# Design review: a minibinder against a bacterial EVE domain-containing protein

The site on this target, a bacterial EVE domain-containing protein, posed a mixed chemical problem. Exposed leucines and prolines lay among charged side chains and polar loop groups, so a binder had to cover nonpolar surface without stranding the charges and hydrogen-bonding groups beside it. All structures and outcomes here were computed, and none was measured.

Target sequence: MGKRWLVKTEPSEYSFSDLVRDERTRWDGVSNPLARKNLAAMTRGDEVLFYHTGGEKAVVGTARVGAAAGGEVELVAGAALPRPVGLAELKADKELARWELVRLPRLSVLPVTDGQWAAVMTKAKKAPKS

The starting design, a helical minibinder of 71 residues: SREEYLESYEQIETLDLLELYSEAEDFSEEVGKKKYRRLGKKAMKYYEAGDKEKVRATFRKMLEMILKELQ

Computed backbone of the complex, before any changes:
Amino acid sequence: MGKRWLVKTEPSEYSFSDLVRDERTRWDGVSNPLARKNLAAMTRGDEVLFYHTGGEKAVVGTARVGAAAGGEVELVAGAALPRPVGLAELKADKELARWELVRLPRLSVLPVTDGQWAAVMTKAKKAPKS
Amino acid sequence: SREEYLESYEQIETLDLLELYSEAEDFSEEVGKKKYRRLGKKAMKYYEAGDKEKVRATFRKMLEMILKELQ
Repeated sequence: MGKRWLVKTEPSEYSFSDLVRDERTRWDGVSNPLARKNLAAMTRGDEVLFYHTGGEKAVVGTARVGAAAGGEVELVAGAALPRPVGLAELKADKELARWELVRLPRLSVLPVTDGQWAAVMTKAKKAPKS
Repeated sequence: SREEYLESYEQIETLDLLELYSEAEDFSEEVGKKKYRRLGKKAMKYYEAGDKEKVRATFRKMLEMILKELQ
């Protein structure tokens, strides 16, 4: 059973569309010690949620971990979500209250449990609540 | 935003040592002002010493300062 992660990026610097265009990219520029610890725990085949910061503040697509060694991680493009799932929607879900995305708003690489993953995917298949 | 800082303040008691330092470091860099960067260096020193409660107190001070500035 592979691990699951979420990575954040500022879309004006590197967007999900850029990842799709490139097919794969090195995920570098991460200096925060907890984020580095999370990168070091990634292995090939791990699944990843791709999150846009800034004004969007939303999960927009998926990726997979390609090459991974010693915190040097390659991401391989997955698919766009049926719709973006915004941070406000995720914060409104009490079952996600303990997720690092909610608890540690500045952390840019964080783990995702199977339940958290399923919650995001389920929301992406439905219209946002009014 | 002020709401986001309030949320961090309310959750501060639930964070472990590495989580506290991670948030304090990024916060101090995000704000960037000298007084916050100085507190960030204090948080690093306390983190290296393994002193969770001093890291927490330092991050709490950062949050209290920014919330006061945003009133």

In each round, mutations were made in the best design so far and the variant was compared with it.

## The middle and far end of helix 2

Round 1 made S22A in binder helix 2. The serine had packed against target L34 and hydrogen-bonded to target N32 through both side chain and backbone. I'd call S22A a predicted loser for binding the target. The variant could not be placed reliably, so its contacts were unknown. Alanine lacks only the hydroxyl, which suggested that this group mattered.

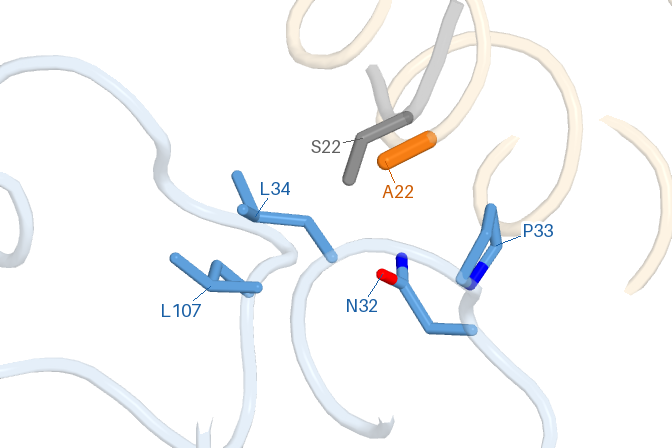
Binder mutation S22A, with the old side chain in gray, the new one in orange, and target N32, P33, L34 and L107 in blue. Dashes in these pictures mark polar contacts in a single prediction; only those that persist from model to model count as bonds in the text.

Round 2 made E30D, shortening a helix 2 glutamate that had formed a salt bridge with target R106. Incorporating it was predicted to leave affinity about the same, and the starting design stayed. The aspartate only grazed R106, so that bridge was probably worth little.

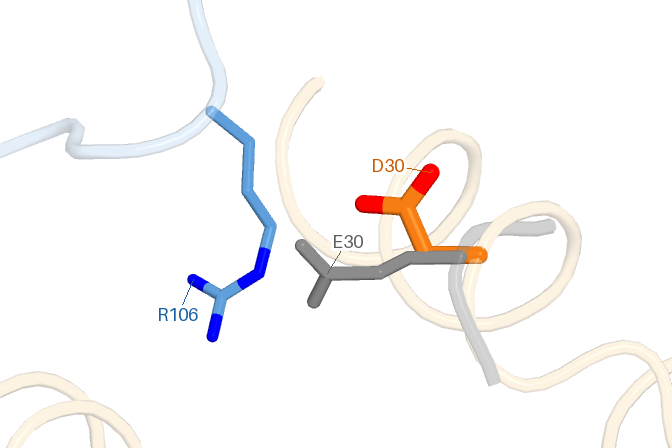
E30D with target R106.

Round 3 paired E25Y with D26S in helix 2. Binder E25 had only brushed target N32 and P33, while D26 had hydrogen-bonded to target N32 and rested against it and R106. The predicted binding verdict on the pair: greatly improved, and both were carried forward.

The new tyrosine lay across target S31, N32 and P33 and hydrogen-bonded to S31. The serine kept a bond to target N32 and added one to the R106 backbone. Elsewhere, binder L18 left target P33 and binder E30 lost its salt bridge. A ring covering the loop and a smaller polar neighbor could both have helped, but this round did not separate them.

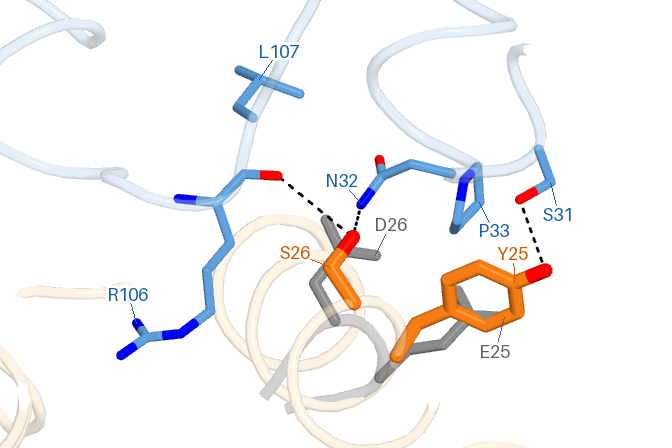
E25Y and D26S with target S31, N32, P33, R106 and L107.

## The loop before helix 2

Round 4 made L15E in a binder loop, where the leucine had leaned on target L104. Once it was introduced, the modelled interaction strengthened, and L15E joined E25Y and D26S in the best design so far.

The glutamate had no lasting target contact. Binder Q11 now met target P105, and binder S22 traded a hydrogen bond to target N32 for one to the L34 backbone. Binder E4 and E7 lost their salt bridges to target K57 and K91. The gain may have come from a shift in how the binder sat, since no contact at position 15 explained it.

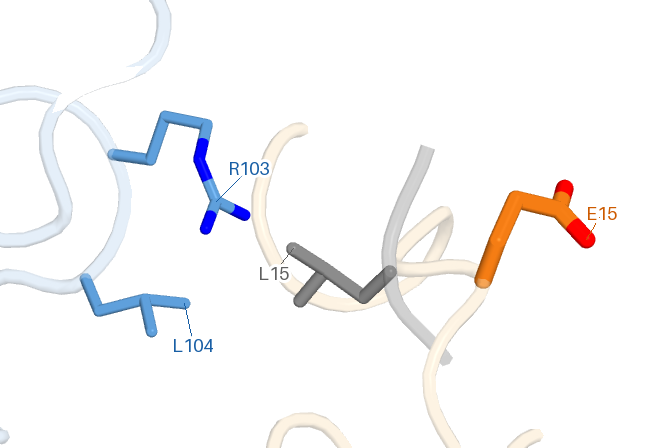
L15E with target R103 and L104.

## The face of helix 2 between two target loops

Round 5 made Y25L, replacing the ring that covered target S31, N32 and P33. For the binder carrying it, predicted association was strongly disfavored relative to the best design so far. Leucine reached only P33, suggesting that the position needed the tyrosine's breadth, and perhaps its hydroxyl, beyond simple hydrophobicity.

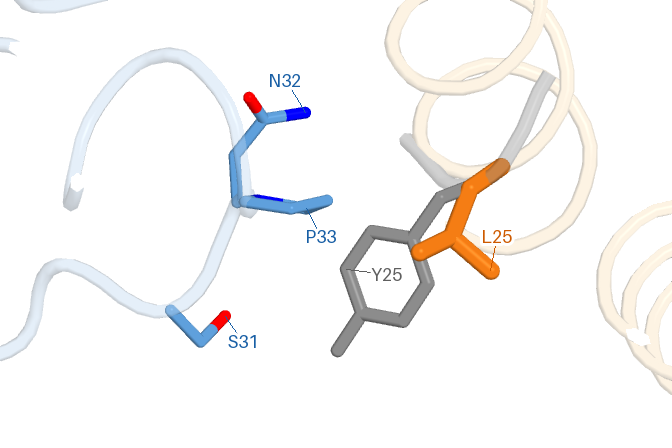
Y25L with target S31, N32 and P33.

Round 6 made E19T. The glutamate had lain against target L34 and L104 and formed a salt bridge with R103, despite the like charge of target E100 nearby. I'd call E19T a loser by a large margin for predicted binding. Threonine still touched both leucines but lost the bridge, and binder E23 lost part of its hold on target R106. Binder E15 paired with target R103 instead, which apparently did not compensate.

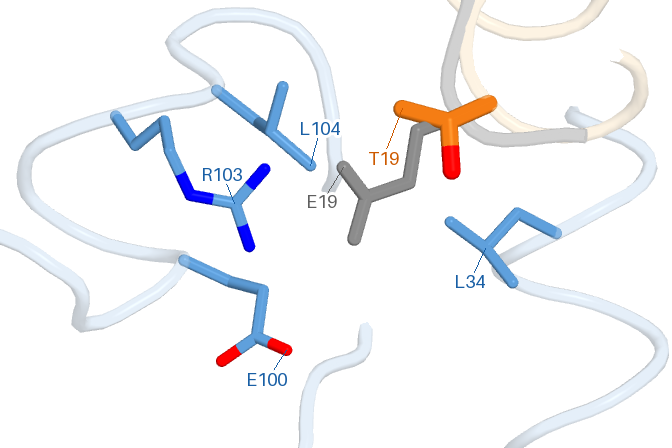
E19T with target L34, E100, R103 and L104.

Round 7 made S22M, at a serine that now hydrogen-bonded to target N32 and the L34 backbone while nestling against L34. Incorporating it was predicted to reduce affinity sharply. No dependable bound arrangement emerged. Methionine was probably too long for so close an approach, and it offered no hydroxyl.

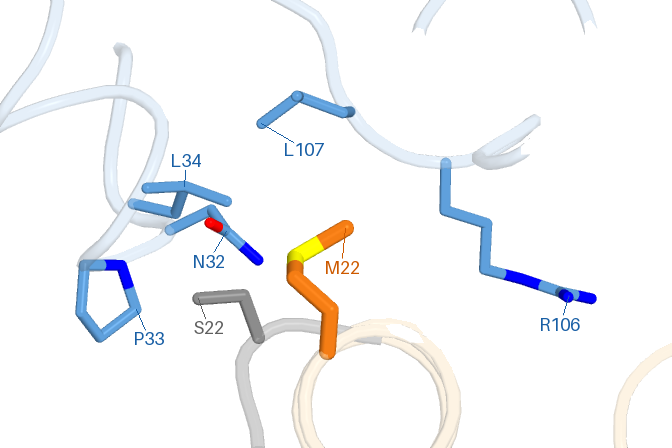
S22M with target N32, P33, L34, R106 and L107.

Round 8 combined E19D and S22L, changing both the binder's salt-bridge partner for target R103 and its serine beside target N32 and L34. The computed binding verdict: much worsened. The binder's position on the target became uncertain. A shorter acid might have fallen short of the arginine and leucine might have crowded the loop, but the blame could not be divided.

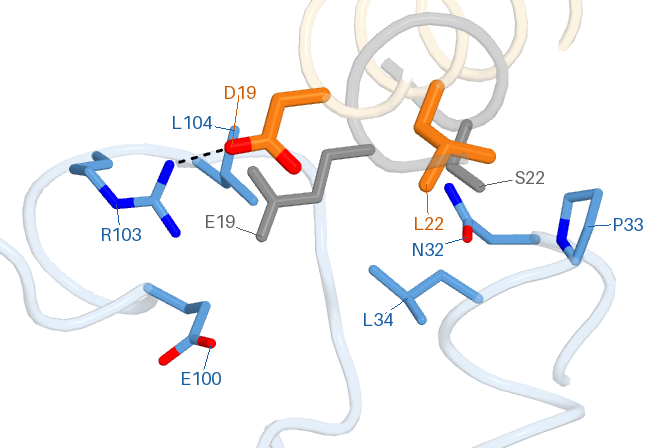
E19D and S22L with target N32, L34, R103 and L104.

Round 9 made E23L. The glutamate had packed against target L104 and R106, engaging the arginine through both a salt bridge and a hydrogen bond to its backbone. Once E23L was introduced, the predicted interaction weakened greatly. Leucine found no stable contact, and binder S8 and Q11 lost contacts with target R106 and P105, respectively. Nonpolar bulk seemed no substitute for the carboxylate.

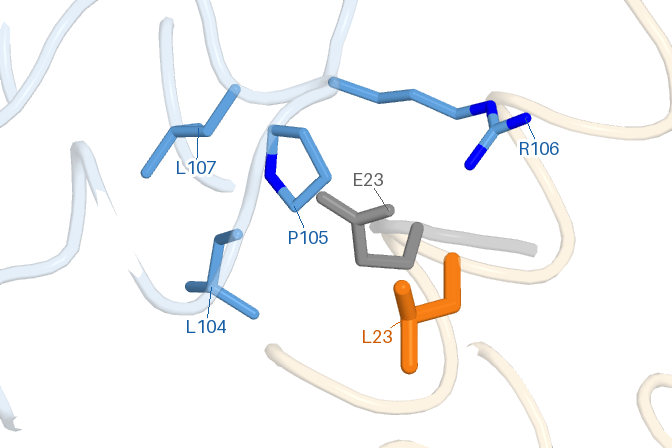
E23L with target L104, P105, R106 and L107.

Round 10 combined L18A and E19S. Binder L18 had rested on target L34 and K37, and its neighbor on target L34 and L104 while bridging to R103. For this variant, modelled association was heavily disfavored relative to the best design so far. Alanine made no steady contact, while serine touched target L104 and hydrogen-bonded to R103. Both positions had stopped covering target L34, a plausible cost that new salt bridges from binder E4 and E15 did not offset. Neither mutation was tested alone.

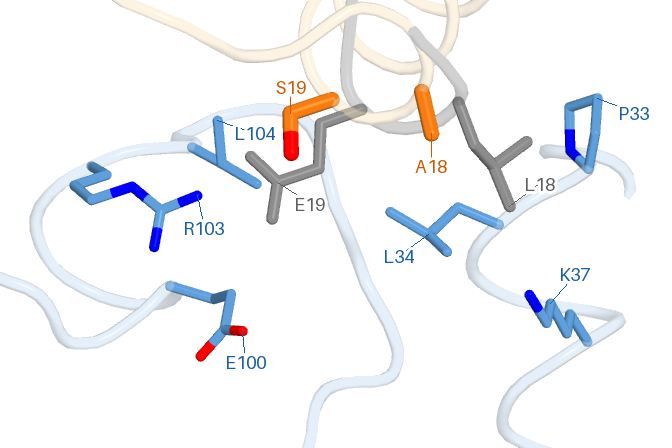
L18A and E19S with target L34, K37, R103 and L104.

## Around target R106

Round 11 paired E23P with F59E. Binder E23 had held target R106 closely, whereas F59, in binder helix 4, had scarcely reached it. I'd call the pair a heavy loser for predicted binding. The complex was too uncertain for contacts to be read. Proline removed the carboxylate and may have distorted helix 2, while a charge in place of phenylalanine may have disturbed the binder's own packing.

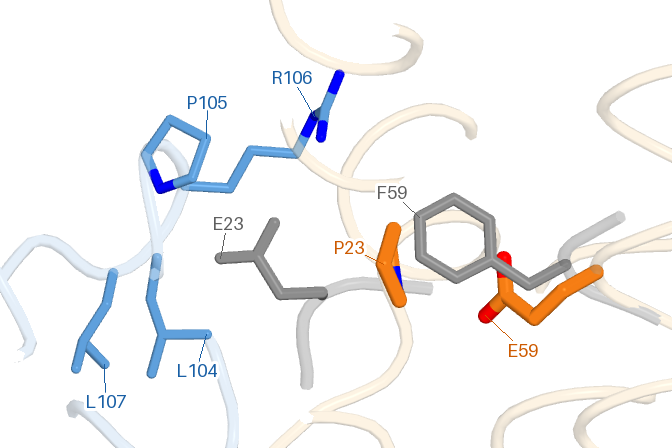
E23P and F59E, laid onto the earlier design's pose, with target L104, P105, R106 and L107.

Round 12 made E23S and F27Y, at two helix 2 residues that had both lain against target R106. Incorporating them was expected to reduce affinity greatly. Tyrosine still packed there as phenylalanine had, but serine merely skimmed target L104, and binder S8 and Q11 lost their hydrogen bonds to the target. The missing glutamate was the likelier cause, although F27Y was not isolated.

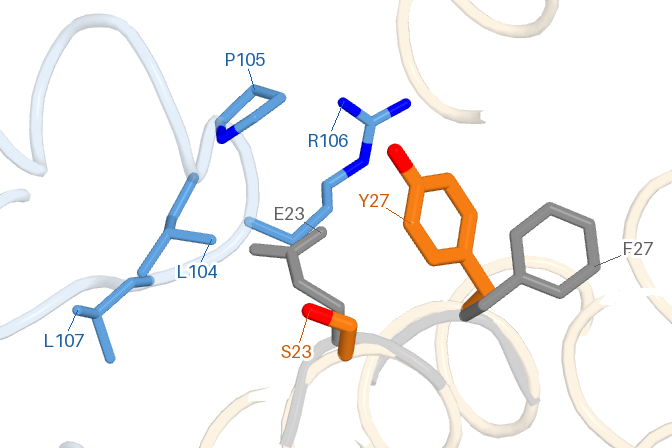
E23S and F27Y with target L104, P105, R106 and L107.

Round 13 combined E23D, shortening the acid paired with target R106, and S26Q, enlarging a serine that touched that arginine and hydrogen-bonded to target N32. The predicted binding verdict: severely worsened. No trustworthy placement was found. Keeping the negative charge was not enough in this pair, perhaps because aspartate lacked reach or glutamine lacked room.

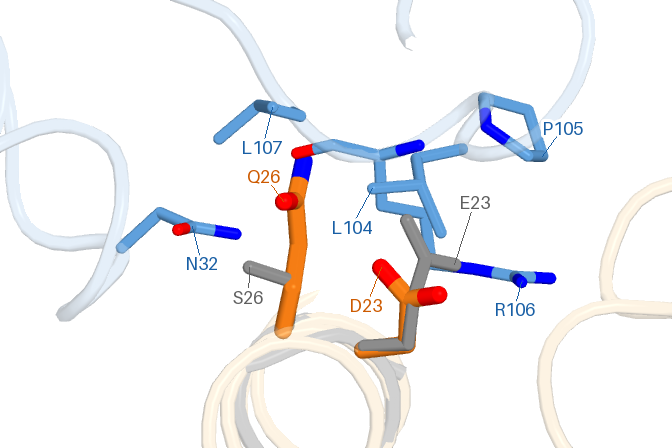
E23D and S26Q, laid onto the earlier design's pose, with target N32, L104 and R106.

## The center and flank of helix 2

Round 14 made S22D, at the serine tucked against target N32 and L34. Once it was introduced, the computed interaction weakened greatly, and the binder had no well-defined position. Aspartate is polar, but it is larger than serine and normally cannot donate a side-chain hydrogen bond. Burying its charge near the target backbone was probably costly too.

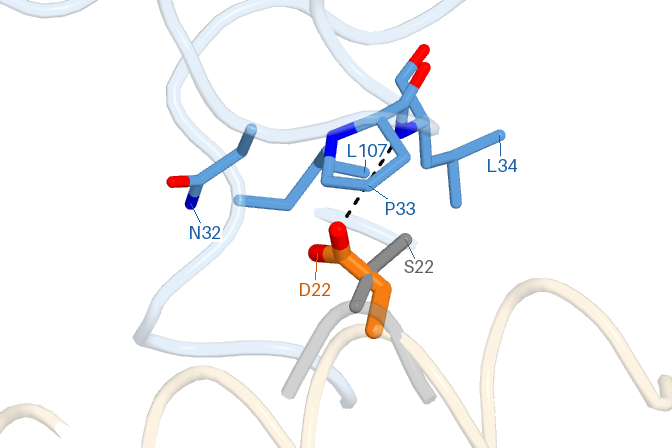
S22D with target N32, P33, L34 and L107.

Round 15 made S28V, at a helix 2 serine with no consistent target contact. For the binder carrying it, predicted association was strongly disfavored relative to the best design so far. No reliable complex emerged, and interface contacts did not explain the result. The branched valine might have strained the helix or its packing within the binder.

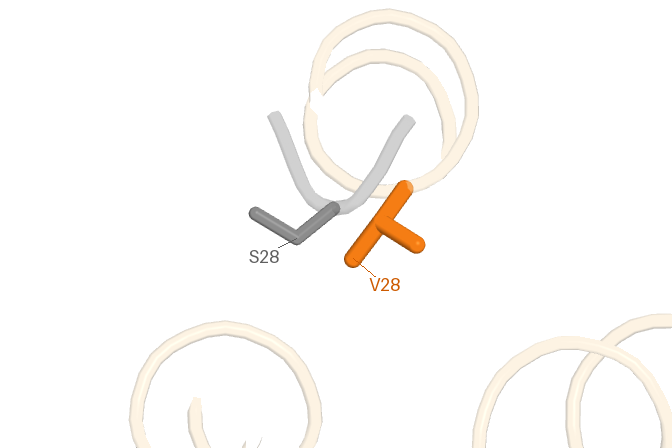
S28V, laid onto the earlier design's pose, with no target residue close enough to be drawn.

## Helix 2 beside the target's leucines and basic residues

Round 16 made L18D, replacing the leucine that sat against target L34 and K37. I'd call L18D a predicted loser for binding the target. Aspartate formed a salt bridge with K37 but gave up the packing. An exposed ion pair competes with water, and here it was probably worth less than the nonpolar contact.

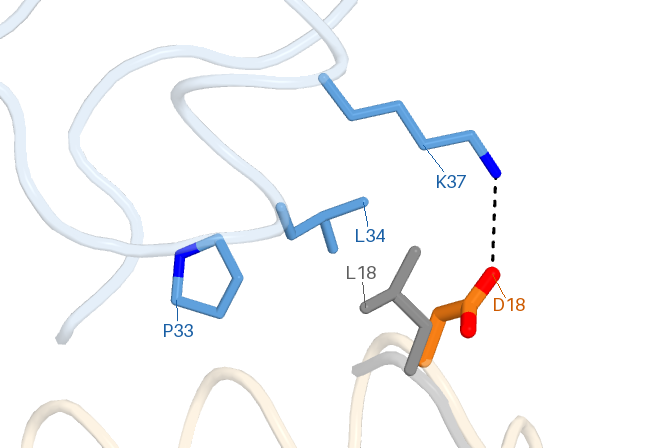
L18D with target P33, L34 and K37.

Round 17 made E19A, trimming the glutamate that spanned target L34 and L104 and paired with R103. Incorporating it was predicted to reduce affinity. Alanine hardly reached the leucines and made no bridge, yet it cost less than threonine had. Contacts at this position did not explain that order, though alanine's greater preference for helices might.

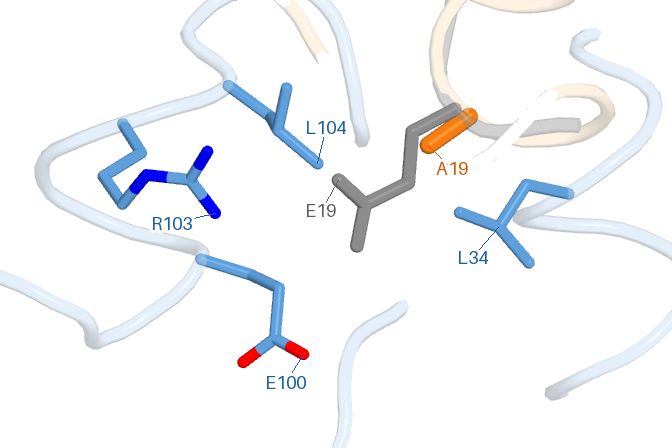
E19A with target L34, E100, R103 and L104.

Round 18 made E23A, at the glutamate that touched target L104 and held both the side chain and backbone of R106. The modelled binding verdict: greatly worsened. Alanine kept no steady contact, and the return of the salt bridges from binder E4 and E7 did not make up the loss. With small and large nonpolar replacements both faring badly, the missing carboxylate was the likely common cause.

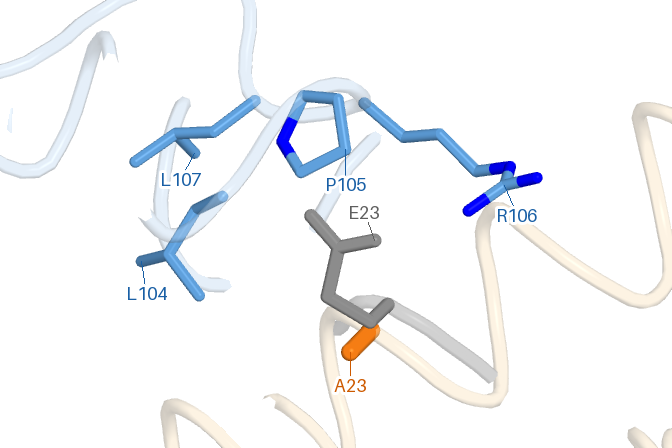
E23A with target L104, P105, R106 and L107.

## The whole interface

The best design overall came from round 4 and carried L15E, E25Y and D26S. It was predicted to bind far better than the start, with a confidently modelled interface.

Final sequence: SREEYLESYEQIETEDLLELYSEAYSFSEEVGKKKYRRLGKKAMKYYEAGDKEKVRATFRKMLEMILKELQ

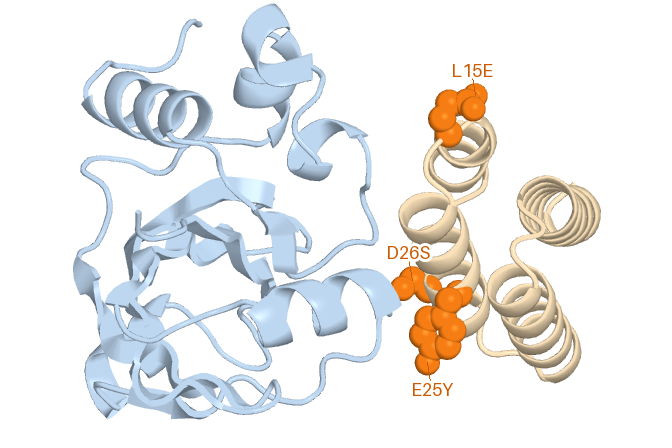
The final complex, with the target in pale blue, the binder in pale orange, and the side chains from L15E, E25Y and D26S as orange spheres.

The predictions favored an interface carried by binder helix 2, with S8 and Q11 of helix 1 adding hydrogen bonds. They favored glutamate at binder positions 19 and 23, long enough to lie against the target's leucines and pair with target R103 and R106, respectively. They also favored leucine at 18 against target L34 and K37, and tyrosine at 25 over target S31, N32 and P33.

Serine was preferred to every replacement tried at binder position 22. It also appeared to suit 26, although that position changed only in pairs. Glutamate was favored over leucine at 15 without a steady contact of its own. Binder Y21 and F27 covered target P33 and R106, but their separate worth was untested.

The predictions argued against bulk or negative charge at binder position 22, removing either glutamate at 19 or 23, leucine at 25, and valine at 28. They also argued against trading central contacts for peripheral salt bridges, since bridges from binder positions 4, 7, 15 and 18 never rescued a variant that had lost part of its hold on the middle of the site.